Interviewer: The target is a DUF3806 domain-containing protein from Bacteroidota, and the site stretches across its helices, strands and neighboring loops.

The target sequence: MGFFNRKKKQEEEEQPKKSTPEQKETLDEFAQQMSDAAEACADHFKGRYGVLDFSERSLQIVDTILEDASDFYPEMEEAQQQWIVSSVGSYIFEVARRNFGGKYFWFDQRAQPILVTGQPRFEISIVVFDKVAGRLTNGKEDNIPYFFEGYAERVRKAKDGDRATIV

The starting minibinder, 63 residues long: MSITGTKKYSKPGFSYPEIEVEVSSEEESNKQLLEYVEKMKKAEEEVAKQKNKKSRAALFTNP

Predicted starting complex, target first:
């Protein structure tokens, strides 16, 4: 498996440049969209719930947001349900990516994004959108900080060759 | 490219299902991910048109 091809990221596809001019590293397009969505989520909720600073600690605030939203979730239309899940889910994904790194892939089995952290040394992955939906429908048994701790602890203790998917 | 492996995360009182994971190649993933972004944007646009912004629910149902 070779998700991180960082050597290939030194070139712009559209316009090759001299090796000596300034080099620009940018997020891939999907990661940029996730980052933008997460920032919009943080801005959207900060007036009622306080600052969402992309720290692991801020996931306590996320859990409170989802607890409150769960009162309304069964009555939401499908597009509304999808919006809250993707909005809050993008924030949680970006907490993971900004604190631990990784690259987004498509998880075919559940037809949603997955973040894979640690390549090429190890591959510890997190599946977020289903967990957010679960928090909204199942309640506190899908506590977000608790779920995230499992991922974070696994990454911090990862050894070369480790593979795990946190769901 | 495939990622295989499952881990059942557990602490006292909690149990999460194990899953097998197989992800698409980097190129195929990027295509699917960008299509998913378009789906997300369409949902956001549809929600924005409903304009029920003054109810308590609106904080959770509108961008």
């Amino acid at each position: 498996m070779g998700f991180f091809n960082r050597k290939k990221k030194q070139e712009e596809e559209e316009q090759p440049k001299k090796s000596t001019p300034e080099q620009k590293e940018t997020l891939d397009e999907f990661a940029q969209q996730m980052s933008d969505a997460a920032e919009a989520c943080a801005d959207h909720f900060k007036g009622r719930y306080g600052v969402l600073d992309f720290s692991e600690r801020s996931l306590q605030i996320v859990d409170t947001i989802l607890e409150d939203a769960s009162d309304f979730y069964p009555e939401m239309e499908e597009a509304q349900q999808q919006w809250i899940v993707s909005s809050v889910g993008s924030y949680i994904f970006e907490v993971a990516r900004r604190n631990f790194g990784g690259k987004y892939f498509w998880f075919d089995q559940r037809a949603q994004p997955i973040l894979v952290t640690g390549q090429p040394r190890f591959e510890i992955s997190i599946v977020v959108f289903d967990k957010v939906a679960g928090r909204l429908t199942n309640g506190k048994e899908d506590n977000i900080p608790y779920f995230f701790e499992g991922y974070a602890e696994r990454v911090r203790k990862a050894k070369d060759g480790d593979r795990a998917t946190i769901v | 490219m495939s990622i295989t492996g499952t881990k059942k995360y557990s602490k006292p009182g909690f149990s999460y299902p194990e899953i097998e994971v197989e992800v698409s190649s980097e190129e195929e993933s990027n295509k699917q991910l960008l299509e998913y972004v378009e789906k997300m944007k369409k949902a956001e646009e549809e929600v924005a048109k409903q304009k029920n912004k003054k109810s308590r629910a609106a904080l959770f149902t509108n961008p």

What do the comparisons rest on?

Designer: Every outcome comes from scoring the interface of a predicted structure, so both are computed rather than measured. Each variant is made from, and compared with, the best design so far.

Interviewer: What does Y36F, in the binder's first helix, do?

Designer: The predicted effect is neutral, so it is not kept. Either ring lies against target W106, P113 and F129, suggesting the hydroxyl adds little.

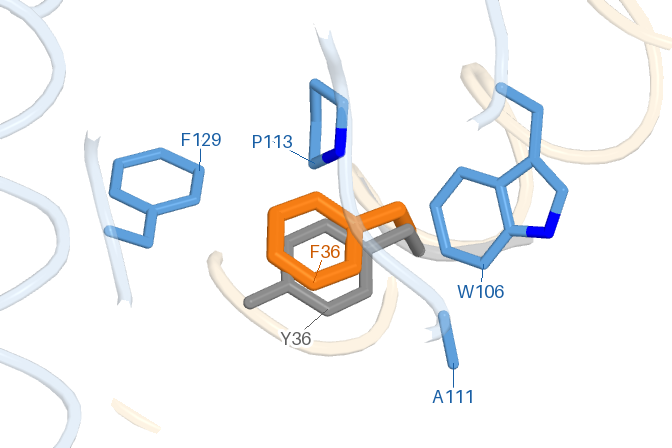
Y36F, with the old side chain gray, the new one orange, and target W106, P113 and F129 blue. Each close-up shows one of several predicted models, with close polar atoms joined by dashes; the description keeps to bonds found in a majority of the models.

Interviewer: And I19T, S29W, V47I and F60I together?

Designer: They are about level by the score, and the start stays. The pose shifts, T19 loses target F107, T165 and V167, and W29 loses a hydrogen bond to target W106. New contacts may compensate: I47 reaches target W83, and I60's backbone bonds to target H44.

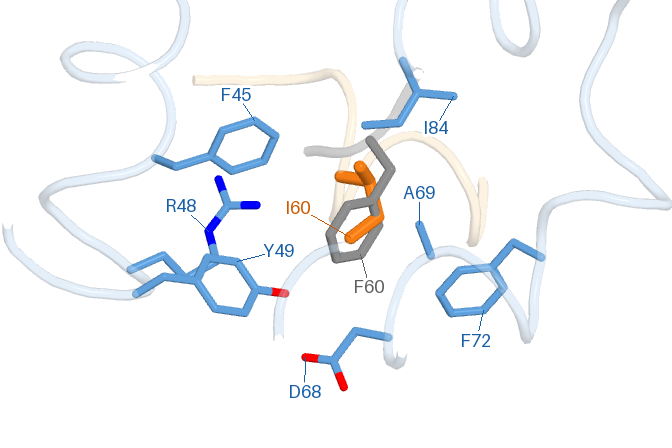
F60I among target F45, Y49, A69 and F72.

Interviewer: What about K39R, E44M, F60M and P63S?

Designer: The calculation has no real preference, so none is kept. In the second helix, M60 retains most of phenylalanine's partners, as a flexible hydrophobic chain can. M44 still meets target W83, S63 leaves it, and R39 stays peripheral.

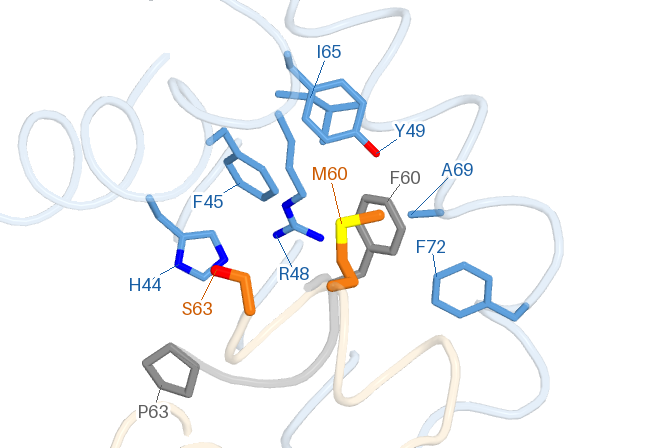
F60M and P63S near target H44, F45, R48 and F72.

Interviewer: How do L34H, Q50A, L59Q and F60N fare?

Designer: That variant is inferior by the score and is dropped. Its placement is too uncertain to read contacts from. Binder L59 and F60 originally cover target F45 and its neighbors, so polar replacements may suit that patch poorly, but no swap is isolated.

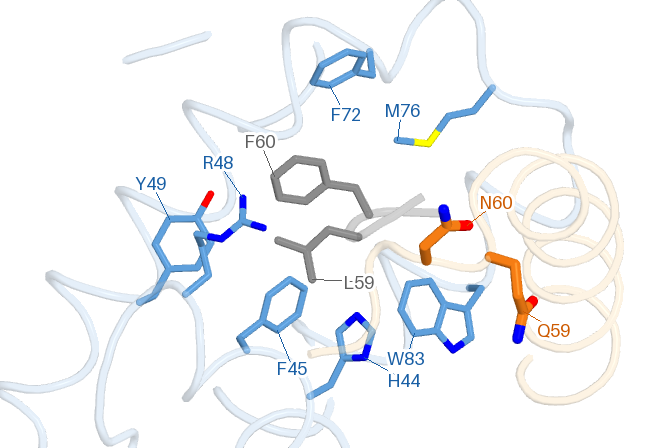
F60N and L59Q laid onto the earlier pose, near target H44, F45 and F72.

Interviewer: And E44D alone, in the first helix?

Designer: It is expected to be a weaker binder, so glutamate stays. Aspartate keeps the charge but only grazes target W83, and the pose shifts. Reach probably matters, since the longer methionine preserves that contact.

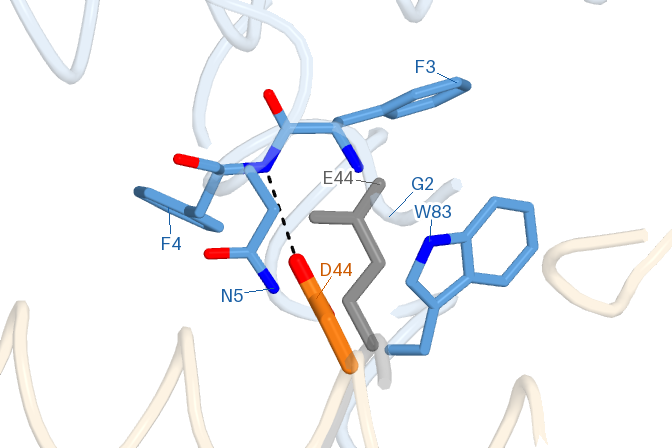
E44D beside target W83, F3 and F4.

Interviewer: What happens with K7A, in the first strand?

Designer: The score hardly moves, and lysine remains. Neither side chain makes lasting contact with the target.

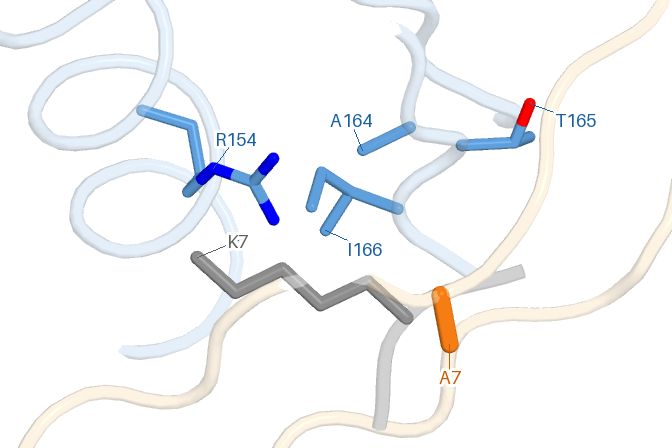
K7A with target R154, A164, T165 and I166.

Interviewer: What does Q50M do, late in the first helix?

Designer: It is favored by the calculation and carries forward. Glutamine hydrogen-bonds to target E77 and Q80, whereas methionine rests against them. Covering their side-chain carbons may be worth more than hydrogen bonds that compete with water.

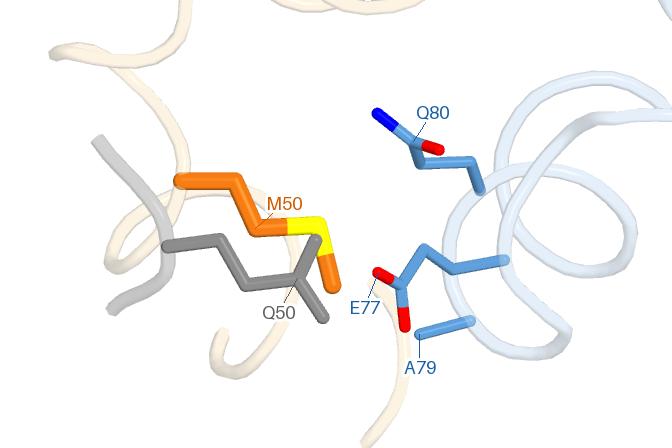
Q50M beside target E77, A79 and Q80.

Interviewer: And Y16T, L34M, E44K and A57G?

Designer: The predicted effect is neutral, leaving the best design so far unchanged. T16 loses target Y146 and F147, and G57 only brushes target F72; the contacts don't explain why this is tolerated. M34 keeps its partners, and K44 still reaches target W83, again suggesting length over charge.

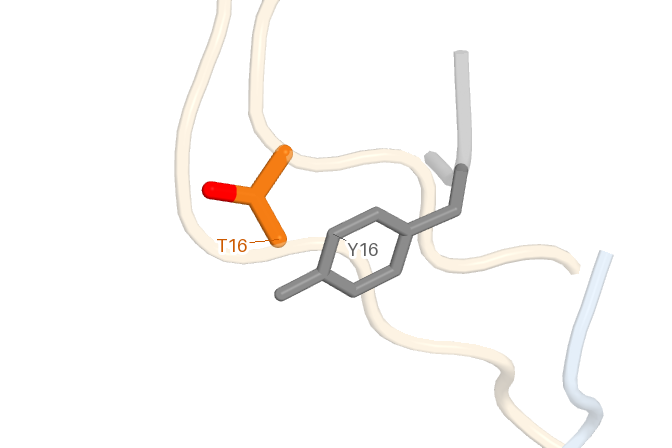
Y16T, with the old binder laid onto the new pose and no target residue close enough to draw.

Interviewer: How about P17S, in the second strand?

Designer: This one is superior by the score and is kept. The backbone hydrogen bond to target V167 survives, though proline's packing there goes. Serine may let the strand adopt a more natural shape, but distant contacts change too, including a new bond from binder F60's backbone to target R48.

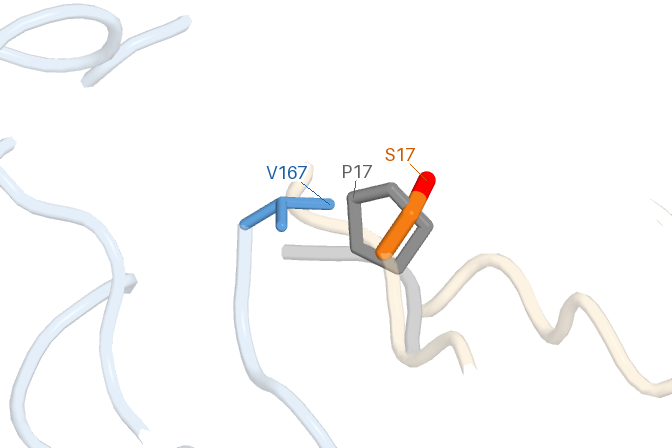
P17S next to target V167.

Interviewer: And its neighbor, Y16H?

Designer: The predicted effect is negative, so tyrosine stays. Both rings touch target Y146, F147, G150 and I166. With the partners unchanged, I can only infer that the smaller, more polar histidine suits this hydrophobic patch less, although threonine is tolerated in the earlier combination.

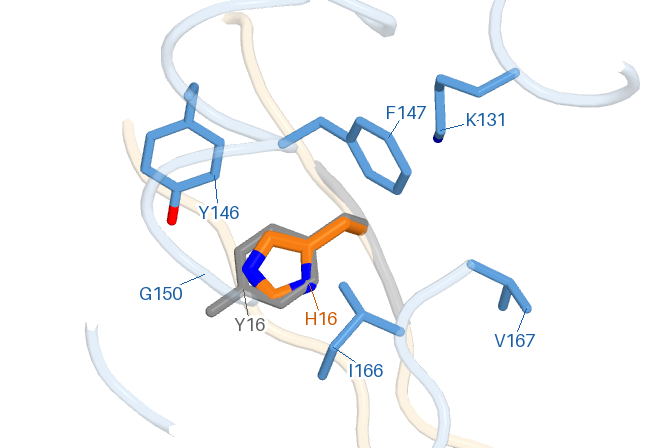
Y16H among target Y146, F147, G150 and I166.

Interviewer: What comes of E18A, E26H, L33V and A43G?

Designer: The variant is far inferior by the score and is discarded. Salt bridges from E18 to target R154 and from E26 to target K103 vanish. V33 falls short of target Y104 and P113, while G43 loosens contact with target A79 and Q82 and may destabilize the helix. Any of these could contribute.

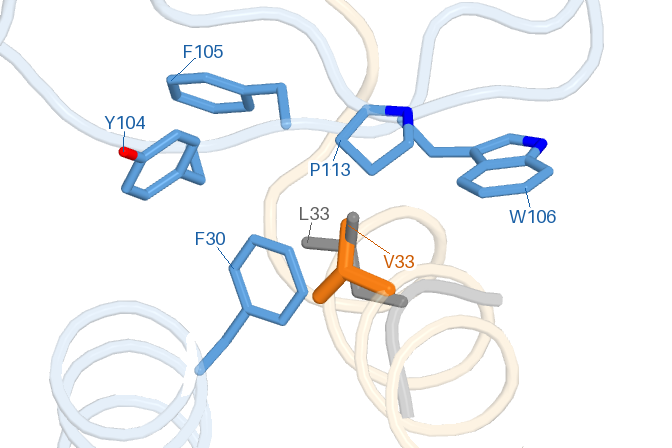
L33V amid target F30, Y104, F105, W106 and P113.

Interviewer: And Y9F, E20D, V37L and V47P?

Designer: They are disfavored by the calculation and left behind. F9 stays marginal, D20 gains a salt bridge to target R163, and L37 adds target E29. However, P47 loses target A79 and W83, and proline disrupts helical hydrogen bonding, making it a plausible but unproven cause.

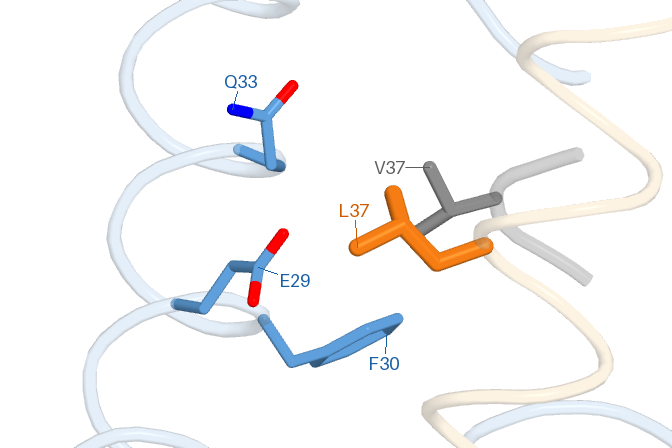
V37L beside target E29, F30 and Q33.

Interviewer: What about M1F, Y36W, E46K and K53E?

Designer: A weaker binder is expected, so none carries forward. W36 adds target F30, while positions 1 and 53 lose only faint contacts. K46 still meets target A79. Elsewhere, the second helix loses contacts with target F72 and M76, which may outweigh the gain.

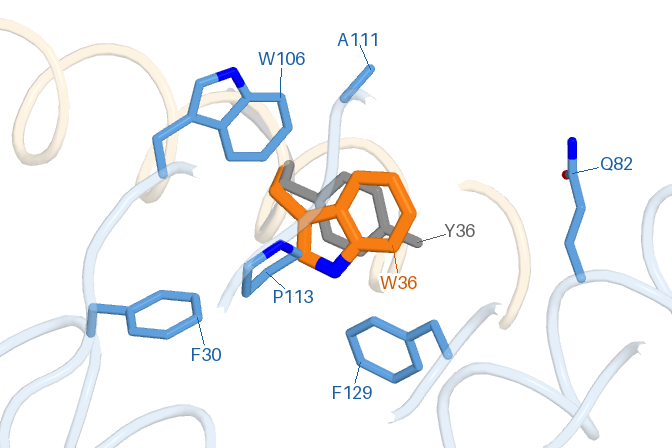
Y36W among target F30, W106, P113 and F129.

Interviewer: How do F14L, L33F, Y36Q and T61I fare?

Designer: Their predicted effect is positive, and all join the best design so far. F33 gains target L27 but loses P113, while Q36 trades target P113 and F129 for F30. I61 adds target Q80 and a backbone bond to target H44, and L14 gives up target K140. A ring at 33 may suit its aromatic surroundings, but the credit belongs to the set.

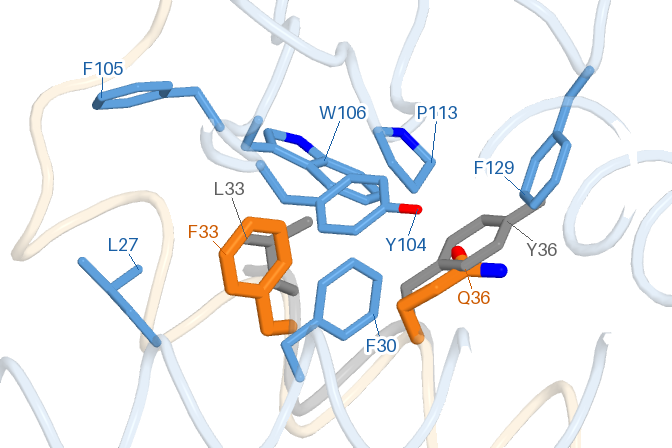
L33F and Y36Q with target L27, F30, F105 and W106.

Interviewer: What does E26A do, early in the first helix?

Designer: The calculation disfavors it, and glutamate stays. Alanine still touches target L27 but cannot form the salt bridge to target K103, suggesting that charge pair matters.

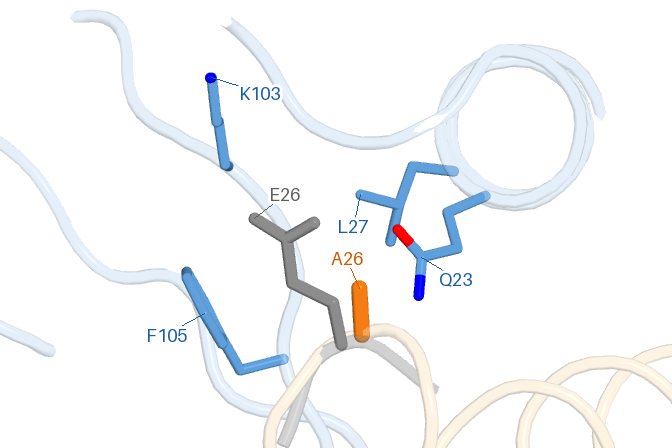
E26A near target L27, K103 and F105.

Interviewer: And V23I, in the loop before that helix?

Designer: It roughly ties by the score, so valine remains. Isoleucine keeps target F105 and I114 and adds V116, apparently to no advantage.

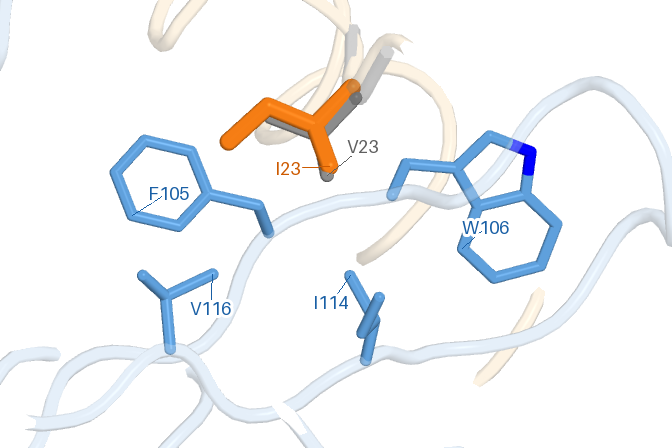
V23I beside target F105, I114 and V116.

Interviewer: What about V21H, in the same loop?

Designer: It is expected to be a much weaker binder and is dropped. Histidine gains hydrogen bonds to target E123, S125 and T165, but loses valine's fit against target F107 and T165 and its backbone bond to target R163. Burying a bulkier, polar ring probably costs more than those bonds repay.

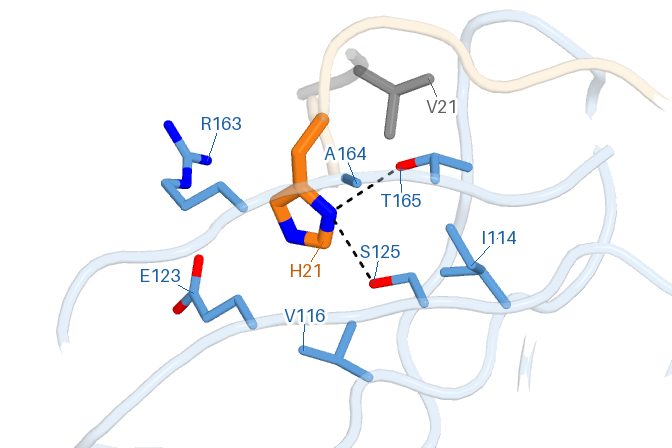
V21H among target V116, E123, S125, R163 and T165.

Interviewer: Which design is best overall?

Designer: The one carrying F14L, P17S, L33F, Y36Q, Q50M and T61I. It is far superior to the start by the score, with a confidently predicted interface.

Its sequence: MSITGTKKYSKPGLSYSEIEVEVSSEEESNKQFLEQVEKMKKAEEEVAKMKNKKSRAALFINP

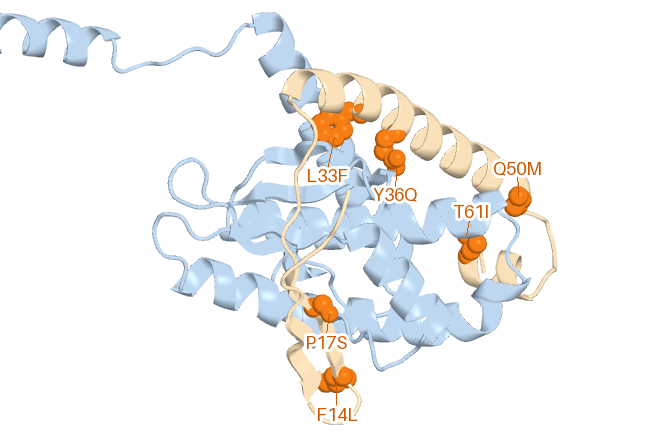
The final complex, with the target pale blue, the binder pale orange and side chains that differ from the start as orange spheres.

Interviewer: So what does this target want from a binder?

Designer: The predictions favor a strand whose backbone pairs with target T165 and V167, with serine over proline at 17, tyrosine over histidine at 16, and a compact hydrophobic residue just beyond it at 21. Along the first helix, they favor glutamate at 26 facing target K103, a long side chain at 44, and methionine at 50 against target E77 and Q80.

Support comes only from combined swaps for binder E18 opposite target R154, F33 and Q36 against target F30 and W106, and hydrophobic residues at 60 and 61 near target F72 and W83. The predictions argue against histidine at 21, removing the charge at 26, shortening 44 and, less certainly, putting proline or glycine within the first helix.